# Editing a minibinder against a YlbF family regulator

The target, a YlbF family regulator from Chloroflexota: METILSPTMQEATNVFISNLLASEAFIRYHQSQTLLDHDSKAQALLNQLSQAQTDLRKKQAESSLSKDEIDSLRALQTQARENDVIQGYADAQQDVIKFLREINEEINQLLGIDFASFTKHSGCC

The starting binder: MSKRELRVFAFLLILILYTVLPPGGKSAKEAMKEAAKEYREEHKDDPDTEEIVEEAVEYYEQIF

Computed backbone of the complex, before any changes:
Amino acid sequence: METILSPTMQEATNVFISNLLASEAFIRYHQSQTLLDHDSKAQALLNQLSQAQTDLRKKQAESSLSKDEIDSLRALQTQARENDVIQGYADAQQDVIKFLREINEEINQLLGIDFASFTKHSGCC
Amino acid sequence: MSKRELRVFAFLLILILYTVLPPGGKSAKEAMKEAAKEYREEHKDDPDTEEIVEEAVEYYEQIF
């Protein structure tokens, strides 16, 4: 099967992958993802927080949001901030995104392509 | 470096971002399938689309 990448670009891509996998940010991201995958309390809290944020966005758009609901969301946010597994994951995630954003800036300057705009249109966050 | 080659690398970066950005992350398999589906739909008239997806996915699987 012929490939699109030339041997030179295959080598450059392999170097990029090696650097990513060896980076402190990505190592911490993988370790934190593994810890999160094995922590049912942290997973449940993240699910509760995600659901509460979604519910509040809907009610805010309808102008039906109550103070008790805002206070409940803030309590969940405080519990998440106090959970070391969740905070470790969030910190590692931000570091990986920062690393990838720096690469994106170099690519955008060279090519005029803004692939990071996918984060604005995907709806997955 | 050709524009075809840049599409492979750019899509690889998109796959990585699509996996990492959600809170709690997505499973690698789920993230790859969703990103590949969107890419194919946006580029269905491009004859290189399937080769770009296949080649980028091979690299993505070395990461996740």
């Amino acid at each position: 099967m012929e490939t699109i990448l030339s041997p030179t670009m295959q080598e450059a891509t392999n170097v990029f992958i090696s650097n990513l996998l060896a980076s402190e940010a990505f190592i911490r991201y993988h370790q934190s993802q593994t810890l999160l995958d094995h922590d049912s309390k942290a997973q449940a809290l993240l699910n509760q927080l995600s659901q509460a944020q979604t519910d509040l966005r809907k009610k805010q758009a309808e102008s039906s949001l109550s103070k008790d609901e805002i206070d409940s969301l803030r309590a969940l946010q405080t519990q998440a901030r106090e959970n070391d597994v969740i905070q470790g994951y969030a910190d590692a995630q931000q570091d990986v995104i920062k690393f990838l954003r720096e690469i994106n800036e170099e690519i955008n300057q060279l090519l005029g392509i803004d692939f990071a705009s996918f984060t604005k249109h995907s709806g997955c966050c | 470096m050709s524009k075809r080659e840049l599409r492979v690398f750019a899509f690889l970066l998109i796959l990585i971002l699509y996996t990492v950005l959600p809170p709690g992350g997505k499973s690698a398999k789920e993230a790859m399938k969703e990103a590949a589906k969107e890419y194919r739909e946006e580029h269905k008239d491009d004859p290189d689309t399937e080769e770009i997806v296949e080649e980028a996915v091979e690299y993505y699987e070395q990461i996740f």

All structures and binding outcomes here are computed predictions, not measurements.

1. The binder's Phe9, in helix 1, rests against target Phe16 and Ile107. Could you check whether F9M gives the target a stronger partner than the parent, here the starting design? No, a far weaker one is predicted. Met9 meets target Thr13 instead, and binder Ile16 also loses target Phe16. A flexible chain probably fills this hydrophobic patch less well than a ring.

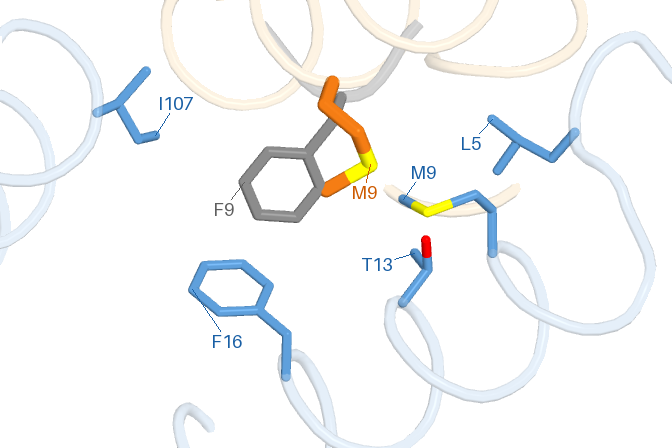
F9M near target Thr13, Phe16 and Ile107, with the old side chain gray, the new one orange and target residues blue. Here and below, any dashes link polar atoms that lie close in one sampled model; the text follows the consensus of the predictions, so the two can differ.

2. Binder Arg4 in helix 1 and Glu51 in helix 3 touch target Ile4, while binder Glu55 hydrogen-bonds to the target backbone at Ile4 and Leu5. What does R4K+E51D+E55Q do to binding? It impairs predicted binding. Lys4 and Asp51 still touch target Ile4, and Gln55 bonds to target Thr3 and Ile4 but loses Leu5. That loss may matter, though no edit is isolated.

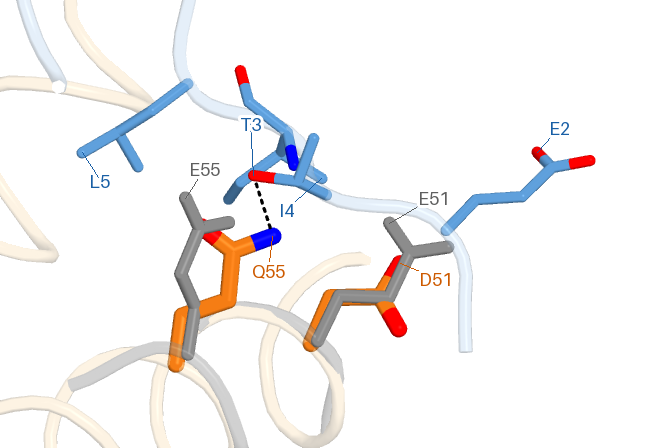
E55Q and E51D beside target Thr3, Ile4 and Leu5.

3. Glu5, in binder helix 1, lies against target Ile4, Leu5 and Met9 and hydrogen-bonds to the backbone and side chain of Ser6. Does the binder bind better with E5Q? No, far worse in the prediction. The candidate has no reliable placement on the target. Glutamine is similar in size but neutral, which suggests that the charge matters.

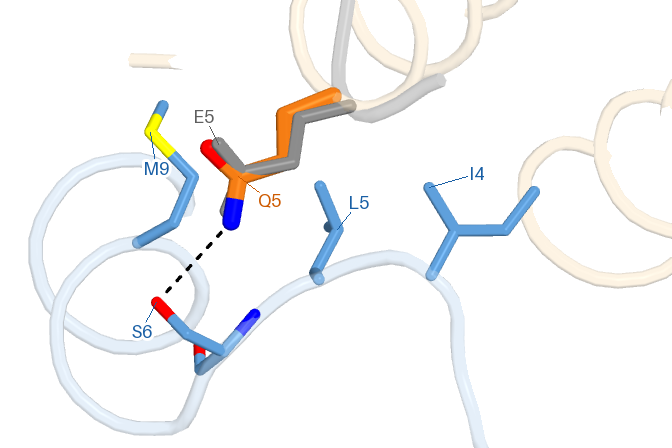
E5Q among target Ile4, Leu5, Ser6 and Met9.

4. Binder Glu55 lies along target Thr3, Ile4 and Leu5, bonding to that loop's backbone. Would E55R make a stronger partner than the parent? No, a much weaker one is expected, and its docking is uncertain. Arginine donates hydrogen bonds, so it probably cannot replace a carboxylate that accepts them.

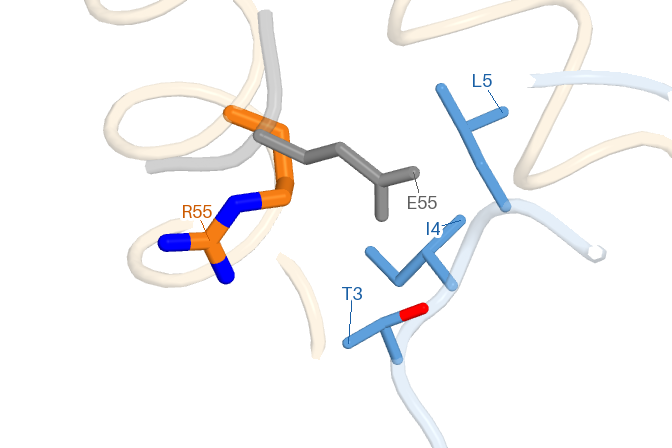
E55R beside target Thr3, Ile4 and Leu5.

5. Leu12, in binder helix 1, only grazes target Thr13. Can you explain what L12F does to binding? It severely impairs modelled binding. No dependable complex emerges, so contacts cannot show why, but there may be too little room for the ring.

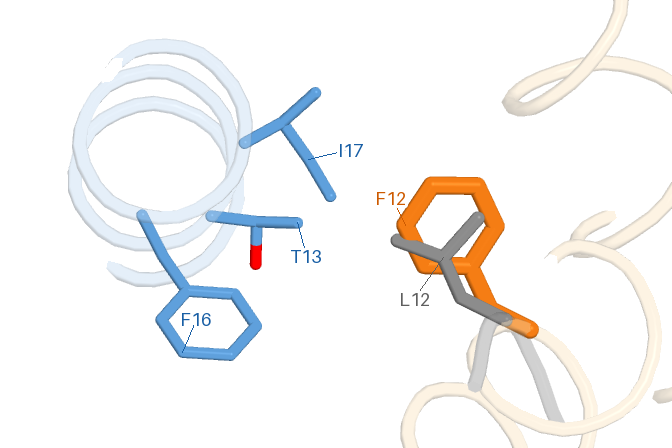
L12F near target Thr13, Phe16 and Ile17.

6. Binder Glu5 has hydrophobic neighbours in target Ile4, Leu5 and Met9. Is binding better with E5F? No, it is predicted to be far worse, with no settled binding position. A ring might seem to suit those neighbours, but it cannot hydrogen-bond to target Ser6, a likely cause of the drop.

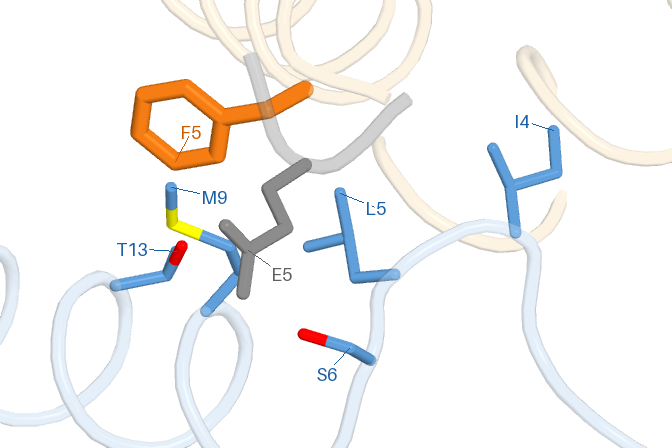
E5F among target Ile4, Leu5, Ser6 and Met9.

7. Glu58, in binder helix 3, brushes target Met1. Does E58H give the target a stronger partner? Yes, a stronger one is predicted, and this candidate becomes the parent. His58 makes no lasting target contact. Elsewhere, binder Leu17, Tyr18 and Val20 gain packing against target Ile97, His121 and Gln93 respectively, while binder Leu21 loses its backbone bond to Gln93. These distant shifts do not clearly explain the gain.

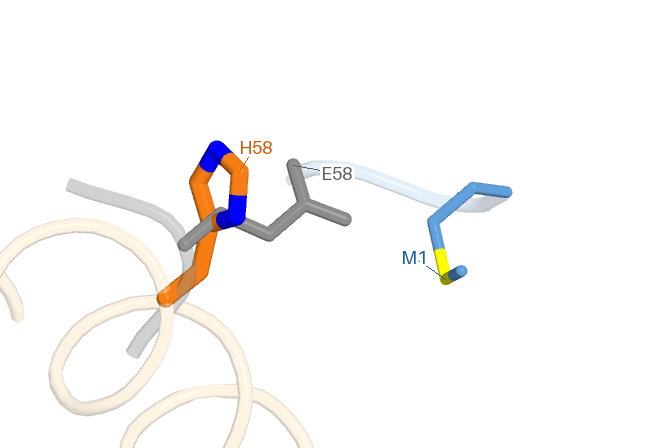
E58H near target Met1.

8. Binder Phe9 touches target Thr13, Phe16 and Ile107, binder Tyr18 bonds to target His121, and Ile63 in binder helix 3 meets target Ile17, Leu20 and Phe26. How does F9I+Y18T+I63G affect binding? It greatly impairs predicted binding. Ile9 shifts to target Leu5, Thr13 and Phe115, Thr18 has no steady partner, and Gly63 scarcely reaches the target. Lost hydrophobic bulk is the likely cost, though each edit's share is unknown.

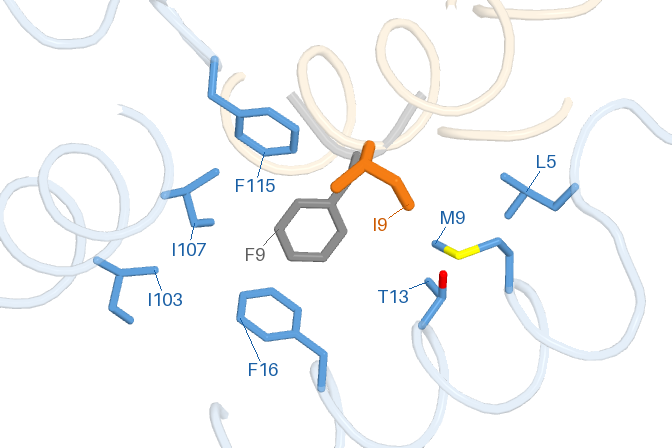
F9I among target Leu5, Thr13, Phe16, Ile107 and Phe115.

9. Pro22, in the loop after binder helix 1, has no consistent target contact in the parent. Does the binder do better with P22A? No, its computed binding is worse. Ala22 only skims target Tyr89 and Gln93, while binder Leu17 loses target Ile97 and binder Tyr18 stops packing against target His121. Proline may help hold this version of the loop in shape.

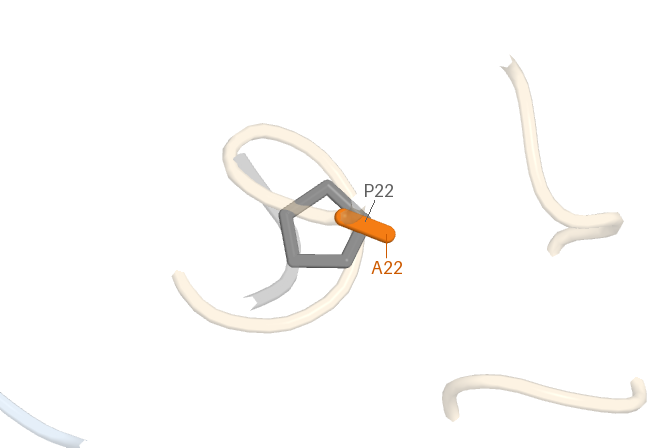
P22A, with no target residue close enough to be drawn.

10. The binder's last residue, Phe64, leans on target Phe26. Could you check whether F64L makes a stronger partner? No, the predicted partner is far weaker. Leu64 finds no stable contact, and helix 1 contacts rearrange, with binder Ile16 moving from target Phe16 to Phe26. The aromatic pair probably helps seat the whole binder.

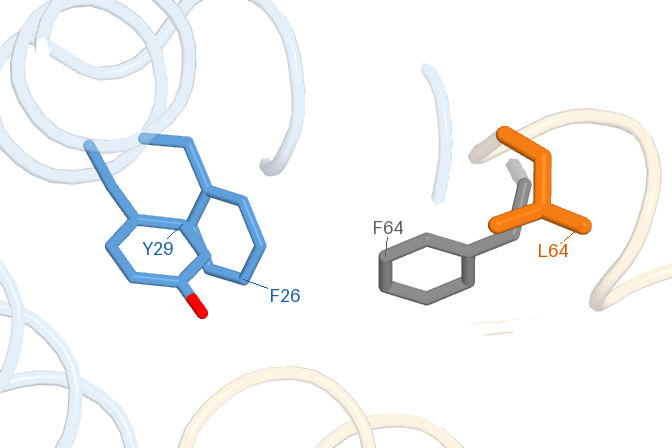
F64L beside target Phe26 and Tyr29.

11. Binder Glu5 offers a negative charge to target Ser6. What does reversing it with E5R do to binding? It sharply impairs expected binding, leaving no trustworthy bound arrangement. A long, positive side chain seems ill suited to the hydrogen-bond donors of this target loop.

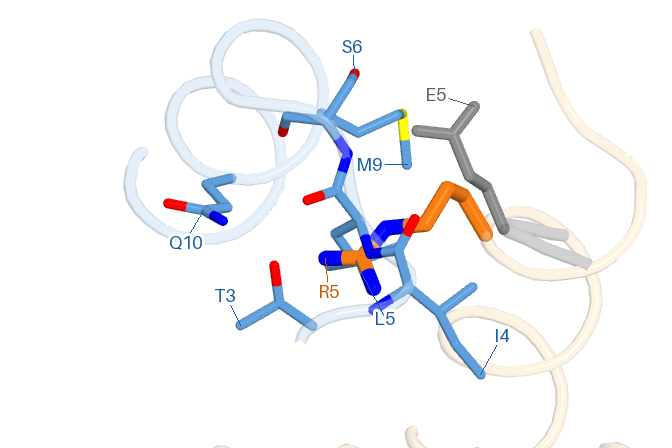
E5R laid onto the parent's pose, near target Ile4, Leu5, Ser6 and Met9.

12. Ile14, in binder helix 1, sits against target Phe118. Is the target bound better with I14A? No, worse by prediction. Ala14 hardly reaches that ring. Some helix 1 contacts form elsewhere, but those with target Phe16 from binder Ile16 and with target Leu111 from binder Leu6 disappear. A methyl group is probably too short to support this edge of the interface.

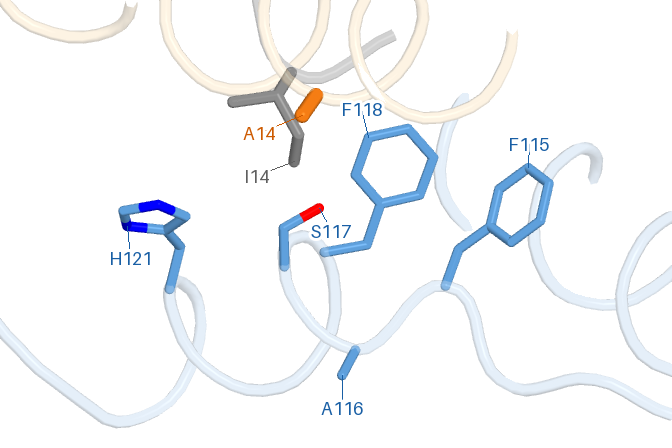
I14A near target Phe115, Phe118 and His121.

13. Binder Arg4 lies against the hydrophobic target Ile4. Would R4L give the target a stronger partner? No, a weaker one in the model. Leu4 keeps the contact, but target Ile4 loses its packing with binder Glu5 and Ile52 and its backbone bond to binder Glu55. The edit may disturb how the target loop sits.

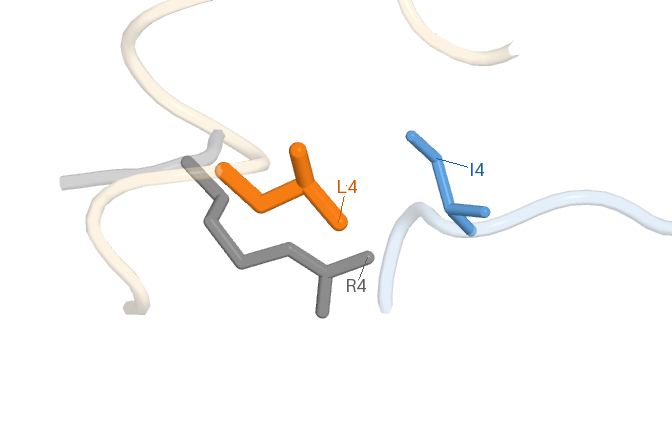
R4L beside target Ile4.

14. At the end of binder helix 1, Leu21 touches target Ile97. In the binder loop beyond it, Pro22 has no steady partner and Gly24 grazes target Thr54 and Arg57. What does L21M+P22A+G24P do to binding? It enhances predicted binding, and all three edits join the parent. Met21 keeps target Ile97, the Ala22 backbone bonds to target Gln93, and Pro24 nestles against target Leu36 and Tyr89. Since P22A alone is unfavorable, the new proline may restore loop stiffness while adding packing, but its effect is not isolated.

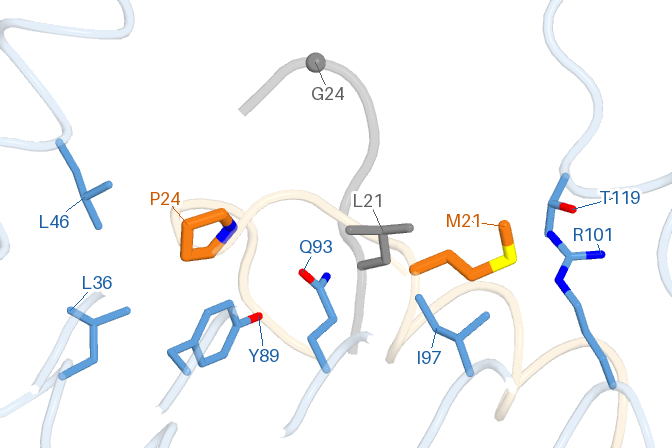
L21M and G24P near target Leu36, Tyr89, Gln93 and Ile97.

15. Leu17, in binder helix 1, contacts target Leu100. Does the binder bind better with L17Y? No, about the same is predicted, so the parent stays. Tyr17 touches target Leu100 and Asn104 and bonds to the Leu100 backbone. However, binder Ile16 loses target Leu20 and binder Pro24 loses target Leu36, so gains and losses may cancel.

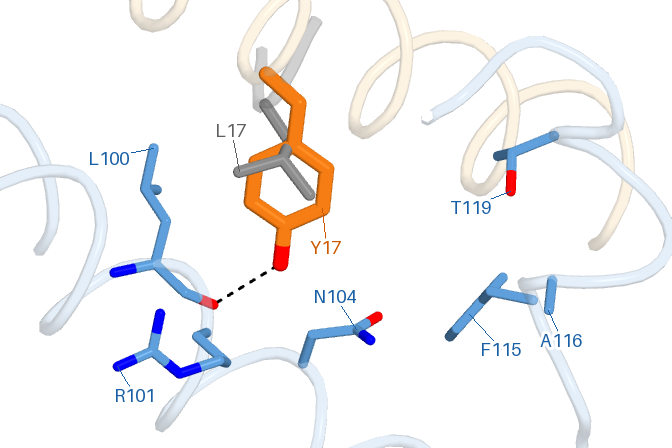
L17Y near target Leu100, Arg101 and Asn104.

16. Binder Glu5 both packs against the target's opening loop and bonds to its Ser6. Does trimming it with E5A make a stronger partner? No, a far weaker one is computed. Ala5 still touches target Leu5 and Met9, but the Ser6 bonds vanish, as does the bond from binder Glu55 to target Ile4. Packing alone appears insufficient here.

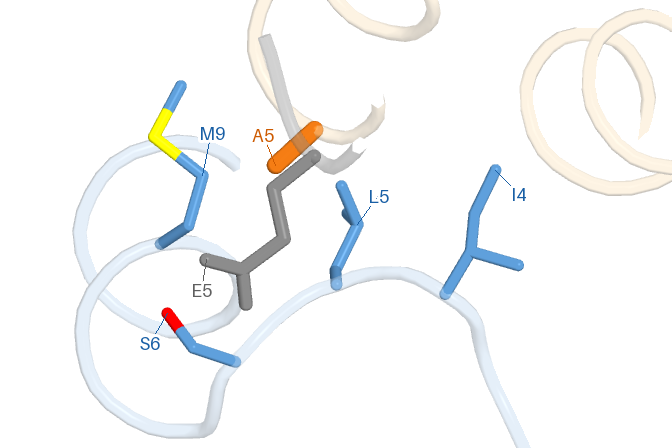
E5A among target Ile4, Leu5, Ser6 and Met9.

17. Binder Glu5 reaches target Ser6 with its carboxylate. How does the shorter acid of E5D affect binding? It impairs predicted binding, though less than the other replacements here. Asp5 keeps the Ser6 bonds, but binder Glu55 loses its bonds to the target backbone at Ile4 and Leu5. The shorter reach may pull that loop out of alignment.

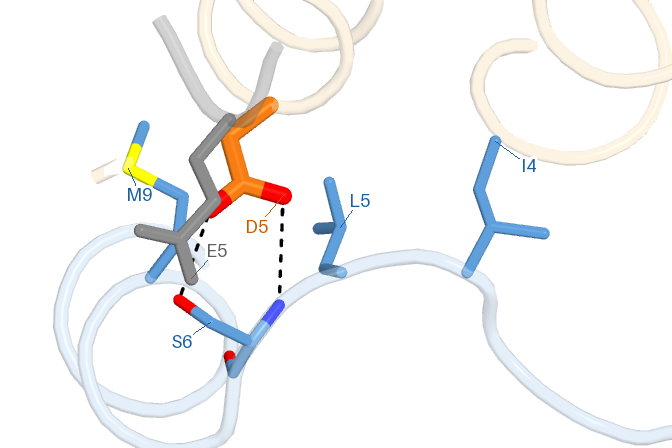
E5D among target Ile4, Leu5, Ser6 and Met9.

18. Binder Leu17 still has target Leu100 as its partner. Is binding better with L17M? Yes, it is predicted to be better, and the edit is kept. Met17 retains Leu100 and also reaches target Arg101. Its slender, flexible chain probably extends the packing without the losses elsewhere that accompany tyrosine.

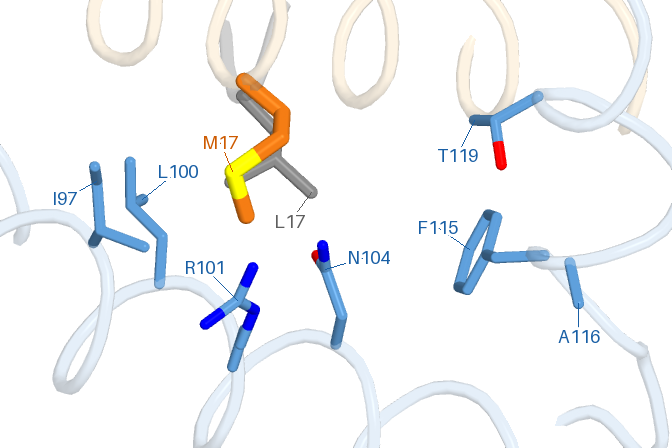
L17M near target Ile97, Leu100, Arg101 and Asn104.

The best design carries L17M+L21M+P22A+G24P+E58H, has a confidently modelled interface and is predicted to bind far better than the start: MSKRELRVFAFLLILIMYTVMAPPGKSAKEAMKEAAKEYREEHKDDPDTEEIVEEAVHYYEQIF

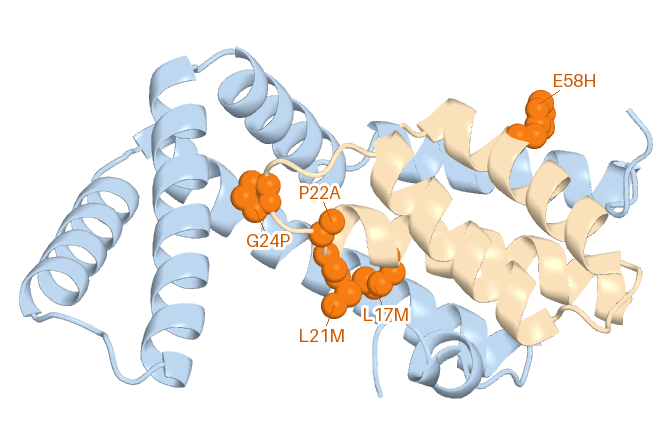
The final complex, with the target pale blue, the binder pale orange and side chains that differ from the start as orange spheres.

What does this target want from a binder? The predictions favor glutamates at binder positions 5 and 55, hydrogen-bonding to the target loop from Ile4 to Ser6, with binder Arg4 alongside. They favor aromatic rings at binder positions 9 and 64, against target Phe16 and Phe26, and hydrophobic bulk at 14 and probably 63. Methionine suits position 17, facing target Leu100 and Arg101. Binder Met21, Ala22 and Pro24 are favored as a set near target Ile97, Gln93 and Tyr89, and binder His58 helps for unclear reasons.

The predictions argue against shortening the acid at position 5 or removing its charge, reversing the charge at 5 or 55, shrinking the hydrophobic anchors, placing phenylalanine at 12, or replacing Pro22 with alanine on its own.